The target was a TrmH family RNA methyltransferase from the Patescibacteria group, or possibly one domain of that enzyme. Its binding site spanned two helical segments and the neighbouring loops, a surface bearing several arginines, a lysine, a tyrosine and a few aliphatic side chains.

Target sequence: MHMNLVIIAHNIRSAYNIGAIFRAADGMGAKKIYLTGYSACPHTEKYVYLRPHEKMISKTALGAEKSIAWVYFKSIGQALKGLKSEGFEIVALEQHPSSIPYSKYRPAGKVAMVVGNEPRGIDARILRQCDRIIEIPMRGQKNSLNVAVALGVAGYGILEADARRNTKQKICHSKRNKR

The starting design was a helical minibinder of 71 residues: VQEEADELYVELQELFYGDDYEKTKDLSEDEQIDIVVEFLREVGEPEVIEIILKSLEDDLWDVEEIKKRLQ

Computed backbone of the complex, before any changes:
Amino acid sequence: MHMNLVIIAHNIRSAYNIGAIFRAADGMGAKKIYLTGYSACPHTEKYVYLRPHEKMISKTALGAEKSIAWVYFKSIGQALKGLKSEGFEIVALEQHPSSIPYSKYRPAGKVAMVVGNEPRGIDARILRQCDRIIEIPMRGQKNSLNVAVALGVAGYGILEADARRNTKQKICHSKRNKR
Amino acid sequence: VQEEADELYVELQELFYGDDYEKTKDLSEDEQIDIVVEFLREVGEPEVIEIILKSLEDDLWDVEEIKKRLQ
């Protein structure tokens, strides 16, 4: 069984990036998106006038906002409390002195990945509440990726690594049982 | 009071996460707390401030330090 990945999109500034996050999360098979704080939300009614940010989300999500589950919390602490009580490991995706490369991260069975505000990243007070901080190593001139691109790289990466690990466990377990 | 506090909290969030982020992005945590304290002093009304403090606590701010400076 594959790990359970949920996304916490905290204080995302651009509604276009919210839509892109939905598309990436749907593509990788994340179970749910937690929109927290400043993050805009998708439209919930088909016949009612769409607000500008709802139109922006729709343009980049391309329907993913209707297929992947999501919920809004005004404050990230509420989302974190619930997720921690359900056994989720809280992982921040952020360039940070305490981070490790996403490729070295060994995920728990339940992971909630936090992505943050485009110019500010994830506030230190929130990082202190995370179990792990992971990063995507930057090897060129730019110091960061677009938030949805970063989510795609790290999310697909850890999900793929987990899938390989489960395959290896099945092979080793089967050999032991034959003895 | 709740609606008023919620609207004011959105205004506070704009300073940090919205189009005005440039004014605050390079501030230390200590300096950011001062911005919040000044904002709450301008609110003035204790009932409204208490609701905003709850939202700040839920967003993992050090509300004990904020309360201390607000006195």

All structures and binding effects described here were predicted by computation, and none was measured in a laboratory. Each mutant was made from the best design so far, called the template, and compared with it. Mutations were carried forward only when they improved on that template.

## Tyr17→Phe and Lys23→Pro

Tyr17, in the binder's first helix, lay against the target's Asn11, Tyr38, Asn117, Arg120 and Asp123, with side-chain hydrogen bonds to Asp123 and Arg125. The binder's loop residue Lys23 had no lasting target contact. The predicted verdict on the pair was that binding worsened.

Phe17 kept most of the packing but neither side-chain hydrogen bond, and Pro23 gained no partner. The missing hydroxyl was a plausible cause, although proline may also have constrained the loop.

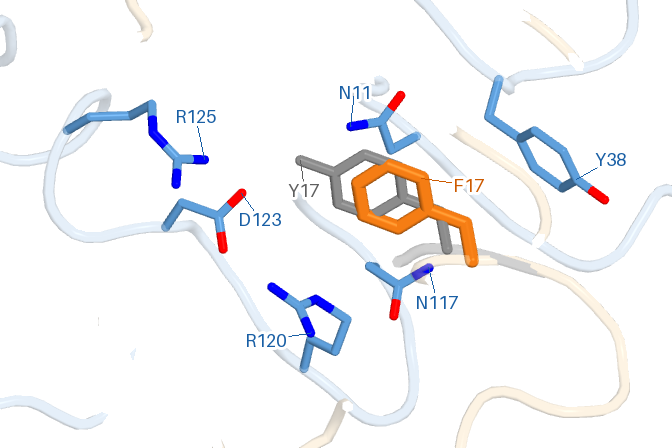
Tyr17→Phe, with the old side chain in gray, the new one in orange, and target residues including Asp123 and Arg125 in blue. Each close-up shows one of several predicted models, with close polar atoms joined by dashes; the text counts only contacts that most of the models share.

## Glu14→Gln and Ser55→Asp

The binder's Glu14 rested on and hydrogen-bonded to target Tyr38, while Ser55, in the third helix, grazed target Lys74 and Ser75. Together, the mutations were expected to lower affinity for the target.

Gln14 preserved both interactions, and Asp55 gained a salt bridge to Lys74 and a backbone hydrogen bond to Ser75. These contacts did not explain the decline.

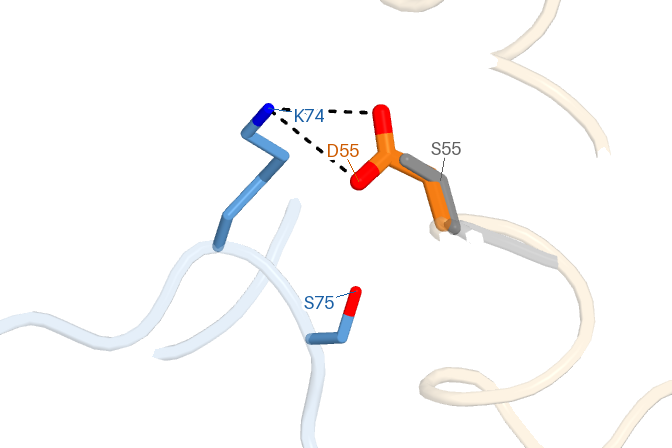
Ser55→Asp beside target Lys74 and Ser75.

## Glu14→Lys and Gln32→Lys

Lysine replaced both Glu14, the partner of target Tyr38, and Gln32, which reached from the second helix to hydrogen-bond with target Arg120. Predicted affinity for this mutant went down sharply.

Lys14 still touched Tyr38 but lost the hydrogen bond, and Lys32 placed a positive charge near target Arg120 and Arg125. The binder's Phe16 also let go of Arg120. Charge repulsion probably contributed, though the two mutations were not tested separately.

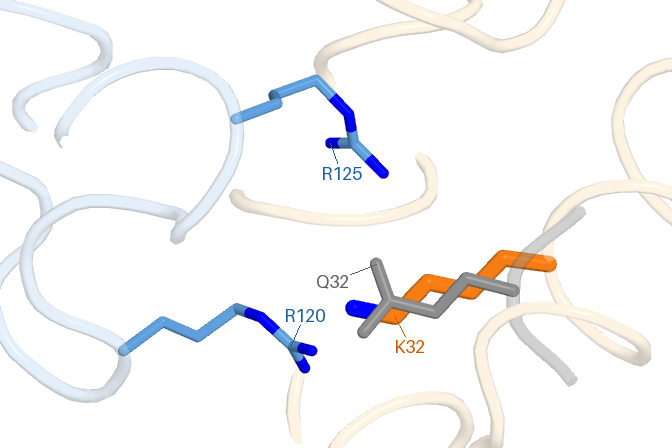
Gln32→Lys beside target Arg120 and Arg125.

## Arg69→Lys

Arg69, in the binder's fourth helix, made no persistent contact with the target. With lysine in its place, binding was predicted to be comparable.

Lys69 likewise stayed clear of the interface, where an exchange that preserved charge presumably disturbed little. The template kept its arginine.

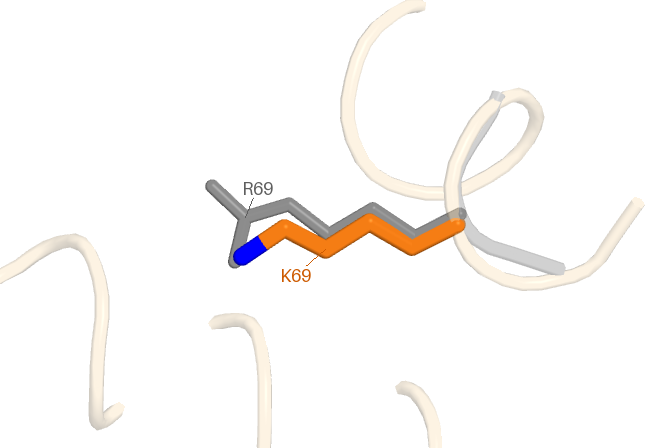
Arg69→Lys, with no target residue near enough to be drawn.

## Gly18→Phe and Ser55→Thr

The binder's Gly18, in the loop after the first helix, lightly touched target Arg13 and Tyr38, much as Ser55 touched target Lys74 and Ser75. The computed verdict was that binding worsened greatly.

Phe18 settled against Arg13 and Tyr38, while Thr55 remained as marginal as serine. The added packing gave no account of the loss. Glycine permits backbone shapes that other residues resist, and the loop may have needed that freedom, but threonine could also have been responsible.

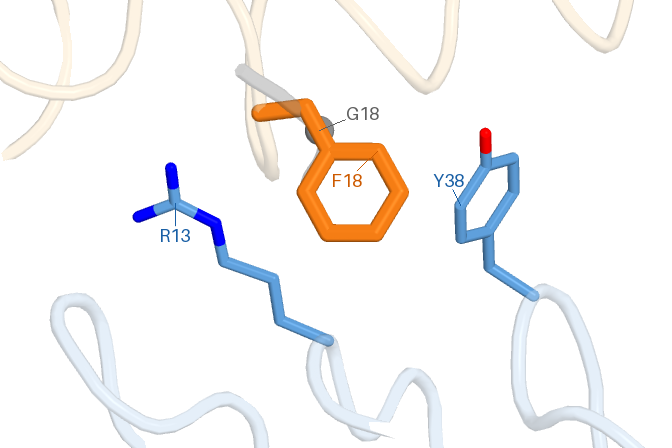
Gly18→Phe beside target Arg13 and Tyr38.

## Ser55→Tyr

The binder's Ser55, only just within reach of target Lys74 and Ser75, was next changed on its own. Ser55→Tyr was expected to raise affinity for the target, and this mutant became the template.

Tyr55 lay against Lys74, Ser75 and Gln78 of the target. The binder's first helix also engaged that patch more fully through Asp6, Tyr9 and Gln13, while Phe16 and Tyr17 gave up some packing elsewhere. The larger side chain probably spanned a gap that serine had left open, offering a flat ring to the hydrocarbon portion of the lysine.

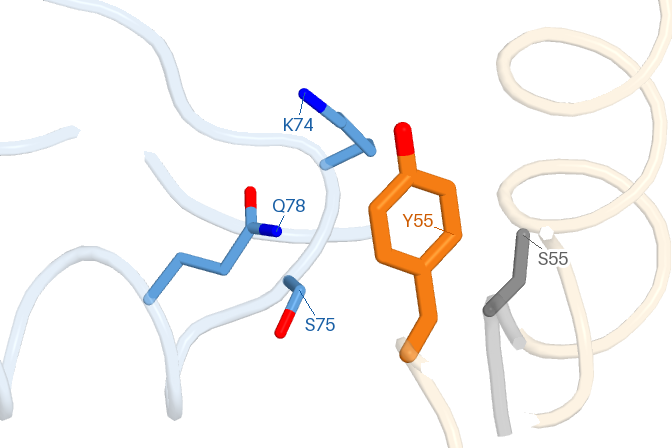
Ser55→Tyr with target Lys74, Ser75 and Gln78.

## Tyr17→Asp

In the new template, Tyr17 contacted target Asn11, Asn117 and Arg120 and hydrogen-bonded to Asp123. Predicted affinity for the aspartate mutant fell steeply.

Asp17 formed hydrogen bonds to target Tyr38 and Asn117, but the ring's packing and the bond to Asp123 were gone. Salt bridges from binder Asp19 to target Arg13 and from binder Glu29 to target Arg128 also disappeared. A short carboxylate apparently could not stand in for the large ring, even on a surface rich in arginine.

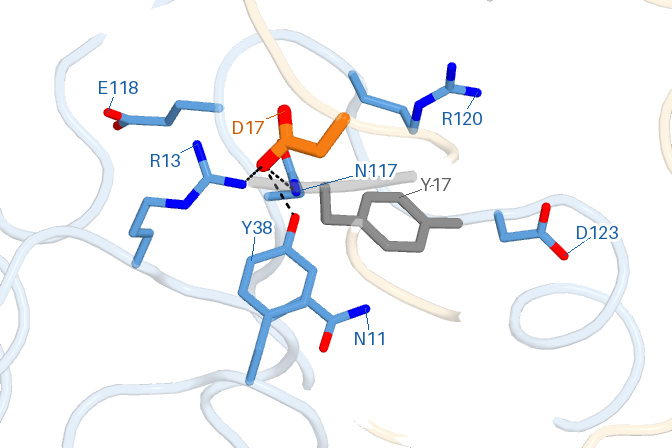
Tyr17→Asp among target residues including Asn11, Tyr38, Asn117, Arg120 and Asp123.

## Asp19→Glu and Tyr21→Glu

In the binder's first loop, Asp19 formed a salt bridge with target Arg13, and Tyr21 leaned on target Arg13, Pro119 and Arg120. With glutamate at both positions, modelled binding was poorer.

Glu19 scarcely reached Arg13. Glu21 took over the salt bridge but retained packing only with Pro119. The loop had thus moved an ion pair while surrendering aromatic contact, which may explain the net cost.

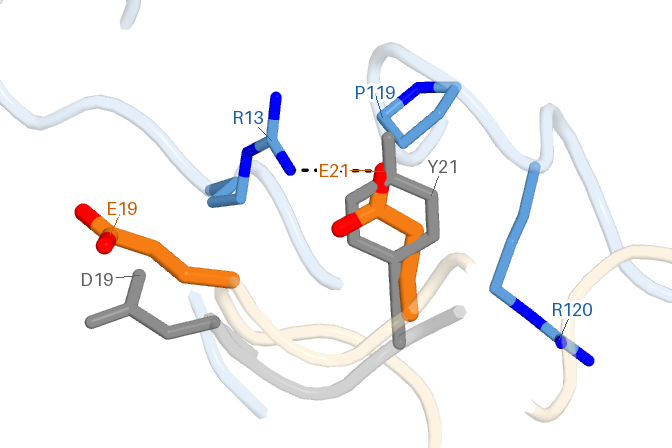
Tyr21→Glu and Asp19→Glu with target Arg13, Pro119 and Arg120.

## Glu14→Gln and Tyr55→Phe

The template's Glu14 lay against target Tyr38, and its Tyr55 against target Lys74, Ser75 and Gln78. The predicted verdict on this pair was weaker binding.

Gln14 stayed on Tyr38, while Phe55 kept Lys74 and Gln78 but lost Ser75. The tyrosine hydroxyl may have mattered. However, both mutants containing Gln14 had fared worse, so removing a negative charge near a basic surface was also a credible cause.

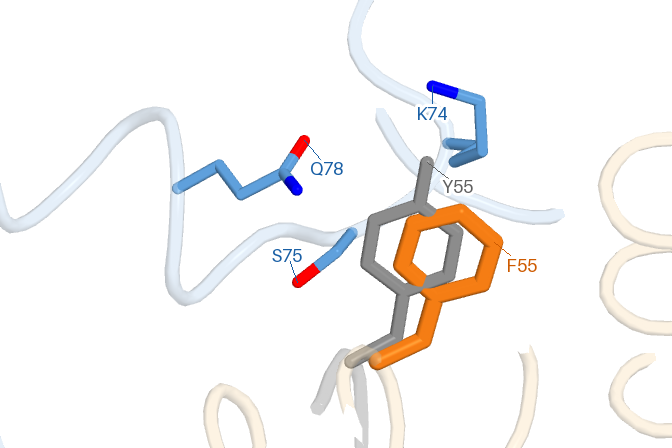
Tyr55→Phe with target Lys74, Ser75 and Gln78.

## Lys23→Gln

Lys23 sat in the binder's first loop without a regular partner on the target. Lys23→Gln was expected to lower affinity substantially.

Gln23 found no partner either, and the only contact lost was between binder Lys25 and target Arg120. That hardly explained so large an effect, though an indirect influence on the loop's shape was possible.

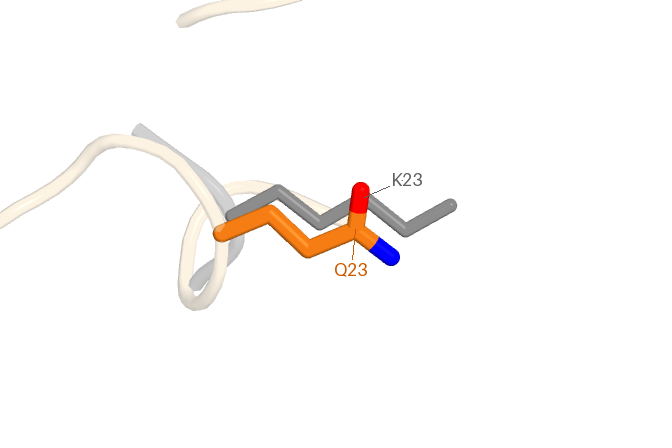
Lys23→Gln, with no target residue close enough to appear.

## Gln32→Tyr

In this template, Gln32 hydrogen-bonded to target Arg125. Predicted affinity for the tyrosine mutant dropped markedly.

The mutant could not be placed on the target with confidence, so no new contacts could be assigned. One possibility was that a rigid, bulky ring did not fit beside the target's arginines.

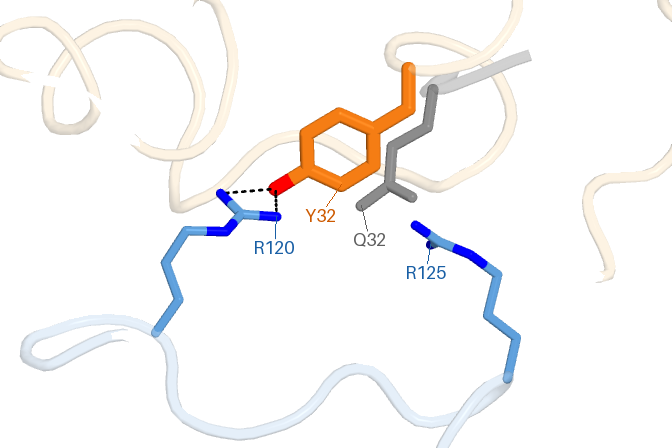
Gln32→Tyr with target Arg120 and Arg125.

## Phe16→Leu and Tyr17→Phe

The binder's Phe16 made a backbone hydrogen bond to target Arg120, while Tyr17 nestled among target Asn11, Asn117 and Arg120 and bonded to Asp123. With both mutations made, binding was predicted to be poorer.

Leu16 only brushed Arg120. Phe17 touched Arg120 and Asp123 and made a backbone hydrogen bond to target Tyr38, but lost Asn11, Asn117 and the bond to Asp123. This again suggested a role for the hydroxyl, although Tyr17→Phe was never tested alone.

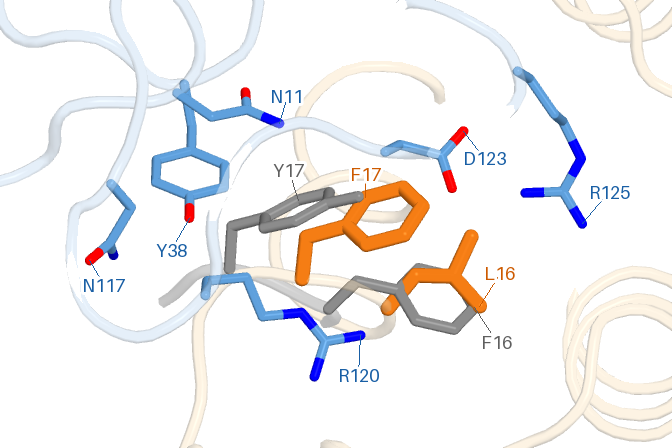
Tyr17→Phe and Phe16→Leu among target residues including Tyr38, Asn117, Arg120 and Asp123.

## Tyr55→Ser and Glu57→Lys

In the binder's third helix, Tyr55 covered target Lys74, Ser75 and Gln78, whereas Glu57 had no stable target contact. By the computed verdict, binding worsened.

Ser55 hydrogen-bonded to Lys74 but lacked the ring's packing, and Lys57 stayed off the interface. The contacts that binder Asp6, Tyr9 and Gln13 had gained with Tyr55 vanished. Since tyrosine alone had earlier outperformed serine, the reversion was the likeliest cause.

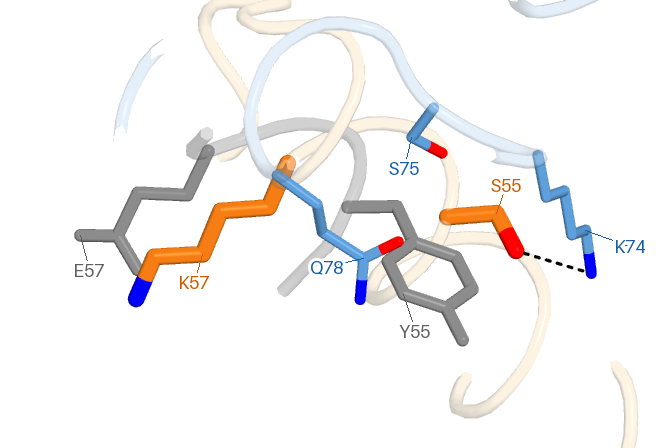
Tyr55→Ser and Glu57→Lys with target Lys74, Ser75 and Gln78.

## Gln32→Glu and Leu60→Phe

The binder's Gln32 hydrogen-bonded to target Arg125, and Leu60, in the loop after the third helix, touched target Arg125 and Gln129. The two mutations were expected to raise affinity, and both passed into the template.

Glu32 formed salt bridges with target Arg120 and Arg125. Phe60 spread across target Ile76, Gly77, Leu80, Arg125, Ile126 and Gln129. A carboxylate of glutamine's size plausibly suited the paired arginines, while the ring appeared to fill a partly hydrophobic patch between two target helices. The share due to each mutation remained unknown.

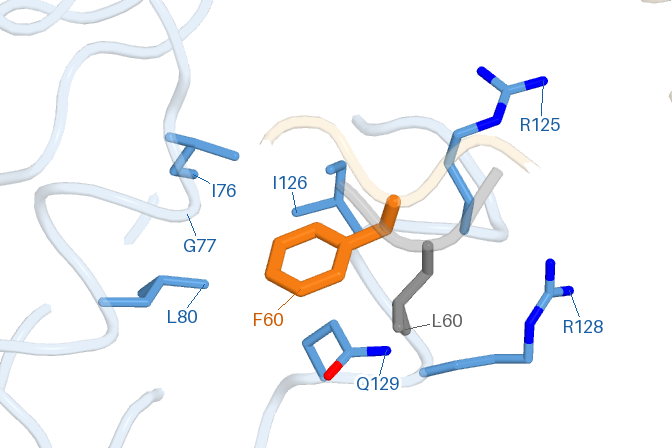
Leu60→Phe among target residues including Ile76, Leu80, Arg125, Ile126 and Gln129.

## Tyr17→His

The binder's Tyr17 now contacted target Asn11, Tyr38, Asn117, Arg120 and Asp123, still hydrogen-bonding to Asp123. Predicted affinity for the histidine mutant went down.

His17 kept the first three contacts and gained a hydrogen bond to Asn11, but no longer met Arg120 or Asp123. Its smaller ring was probably too short to span this part of the site.

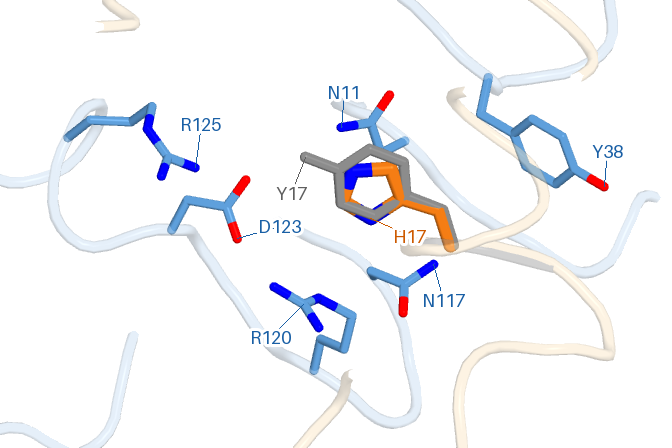
Tyr17→His among target residues including Asn11, Tyr38, Asn117, Arg120 and Asp123.

## The resulting design and the target's preferences

The best design carried Ser55→Tyr, Gln32→Glu and Leu60→Phe. Its predicted binding was far better than that of the starting design, and its interface was modelled with confidence.

Final sequence: VQEEADELYVELQELFYGDDYEKTKDLSEDEEIDIVVEFLREVGEPEVIEIILKYLEDDFWDVEEIKKRLQ

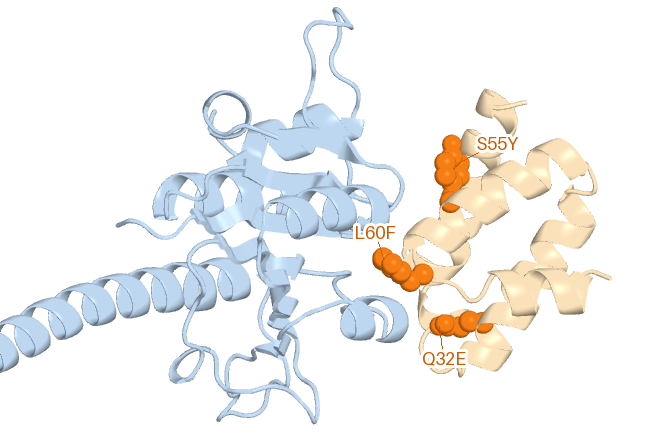
The final complex, with the target in pale blue, the binder in pale orange, and side chains that differ from the start as orange spheres.

The predictions favored a binder that combined aromatic packing with well-placed acids. Tyrosine suited position 17, where it lay among the target's loops and reached Asp123, and every mutant that replaced it fared worse. Tyrosine at 55, against target Lys74, gave the only gain traceable to a single mutation. Glutamate at 32, facing target Arg120 and Arg125, and phenylalanine at 60, against target Ile76, Leu80 and Ile126, were favored as a pair. Around these, the binder's Glu14, Asp19 and Glu29 engaged target Tyr38, Arg13 and Arg128, respectively.

The predictions disfavored tyrosine at 32 and, less certainly, a positive charge at 14 or 32. They also favored leaving the binder's stretch from Phe16 to Lys23 intact, including residues with little direct contact. Adding acid was not sufficient on this basic surface, since mutants with new salt bridges from positions 21 and 55 still lost predicted affinity.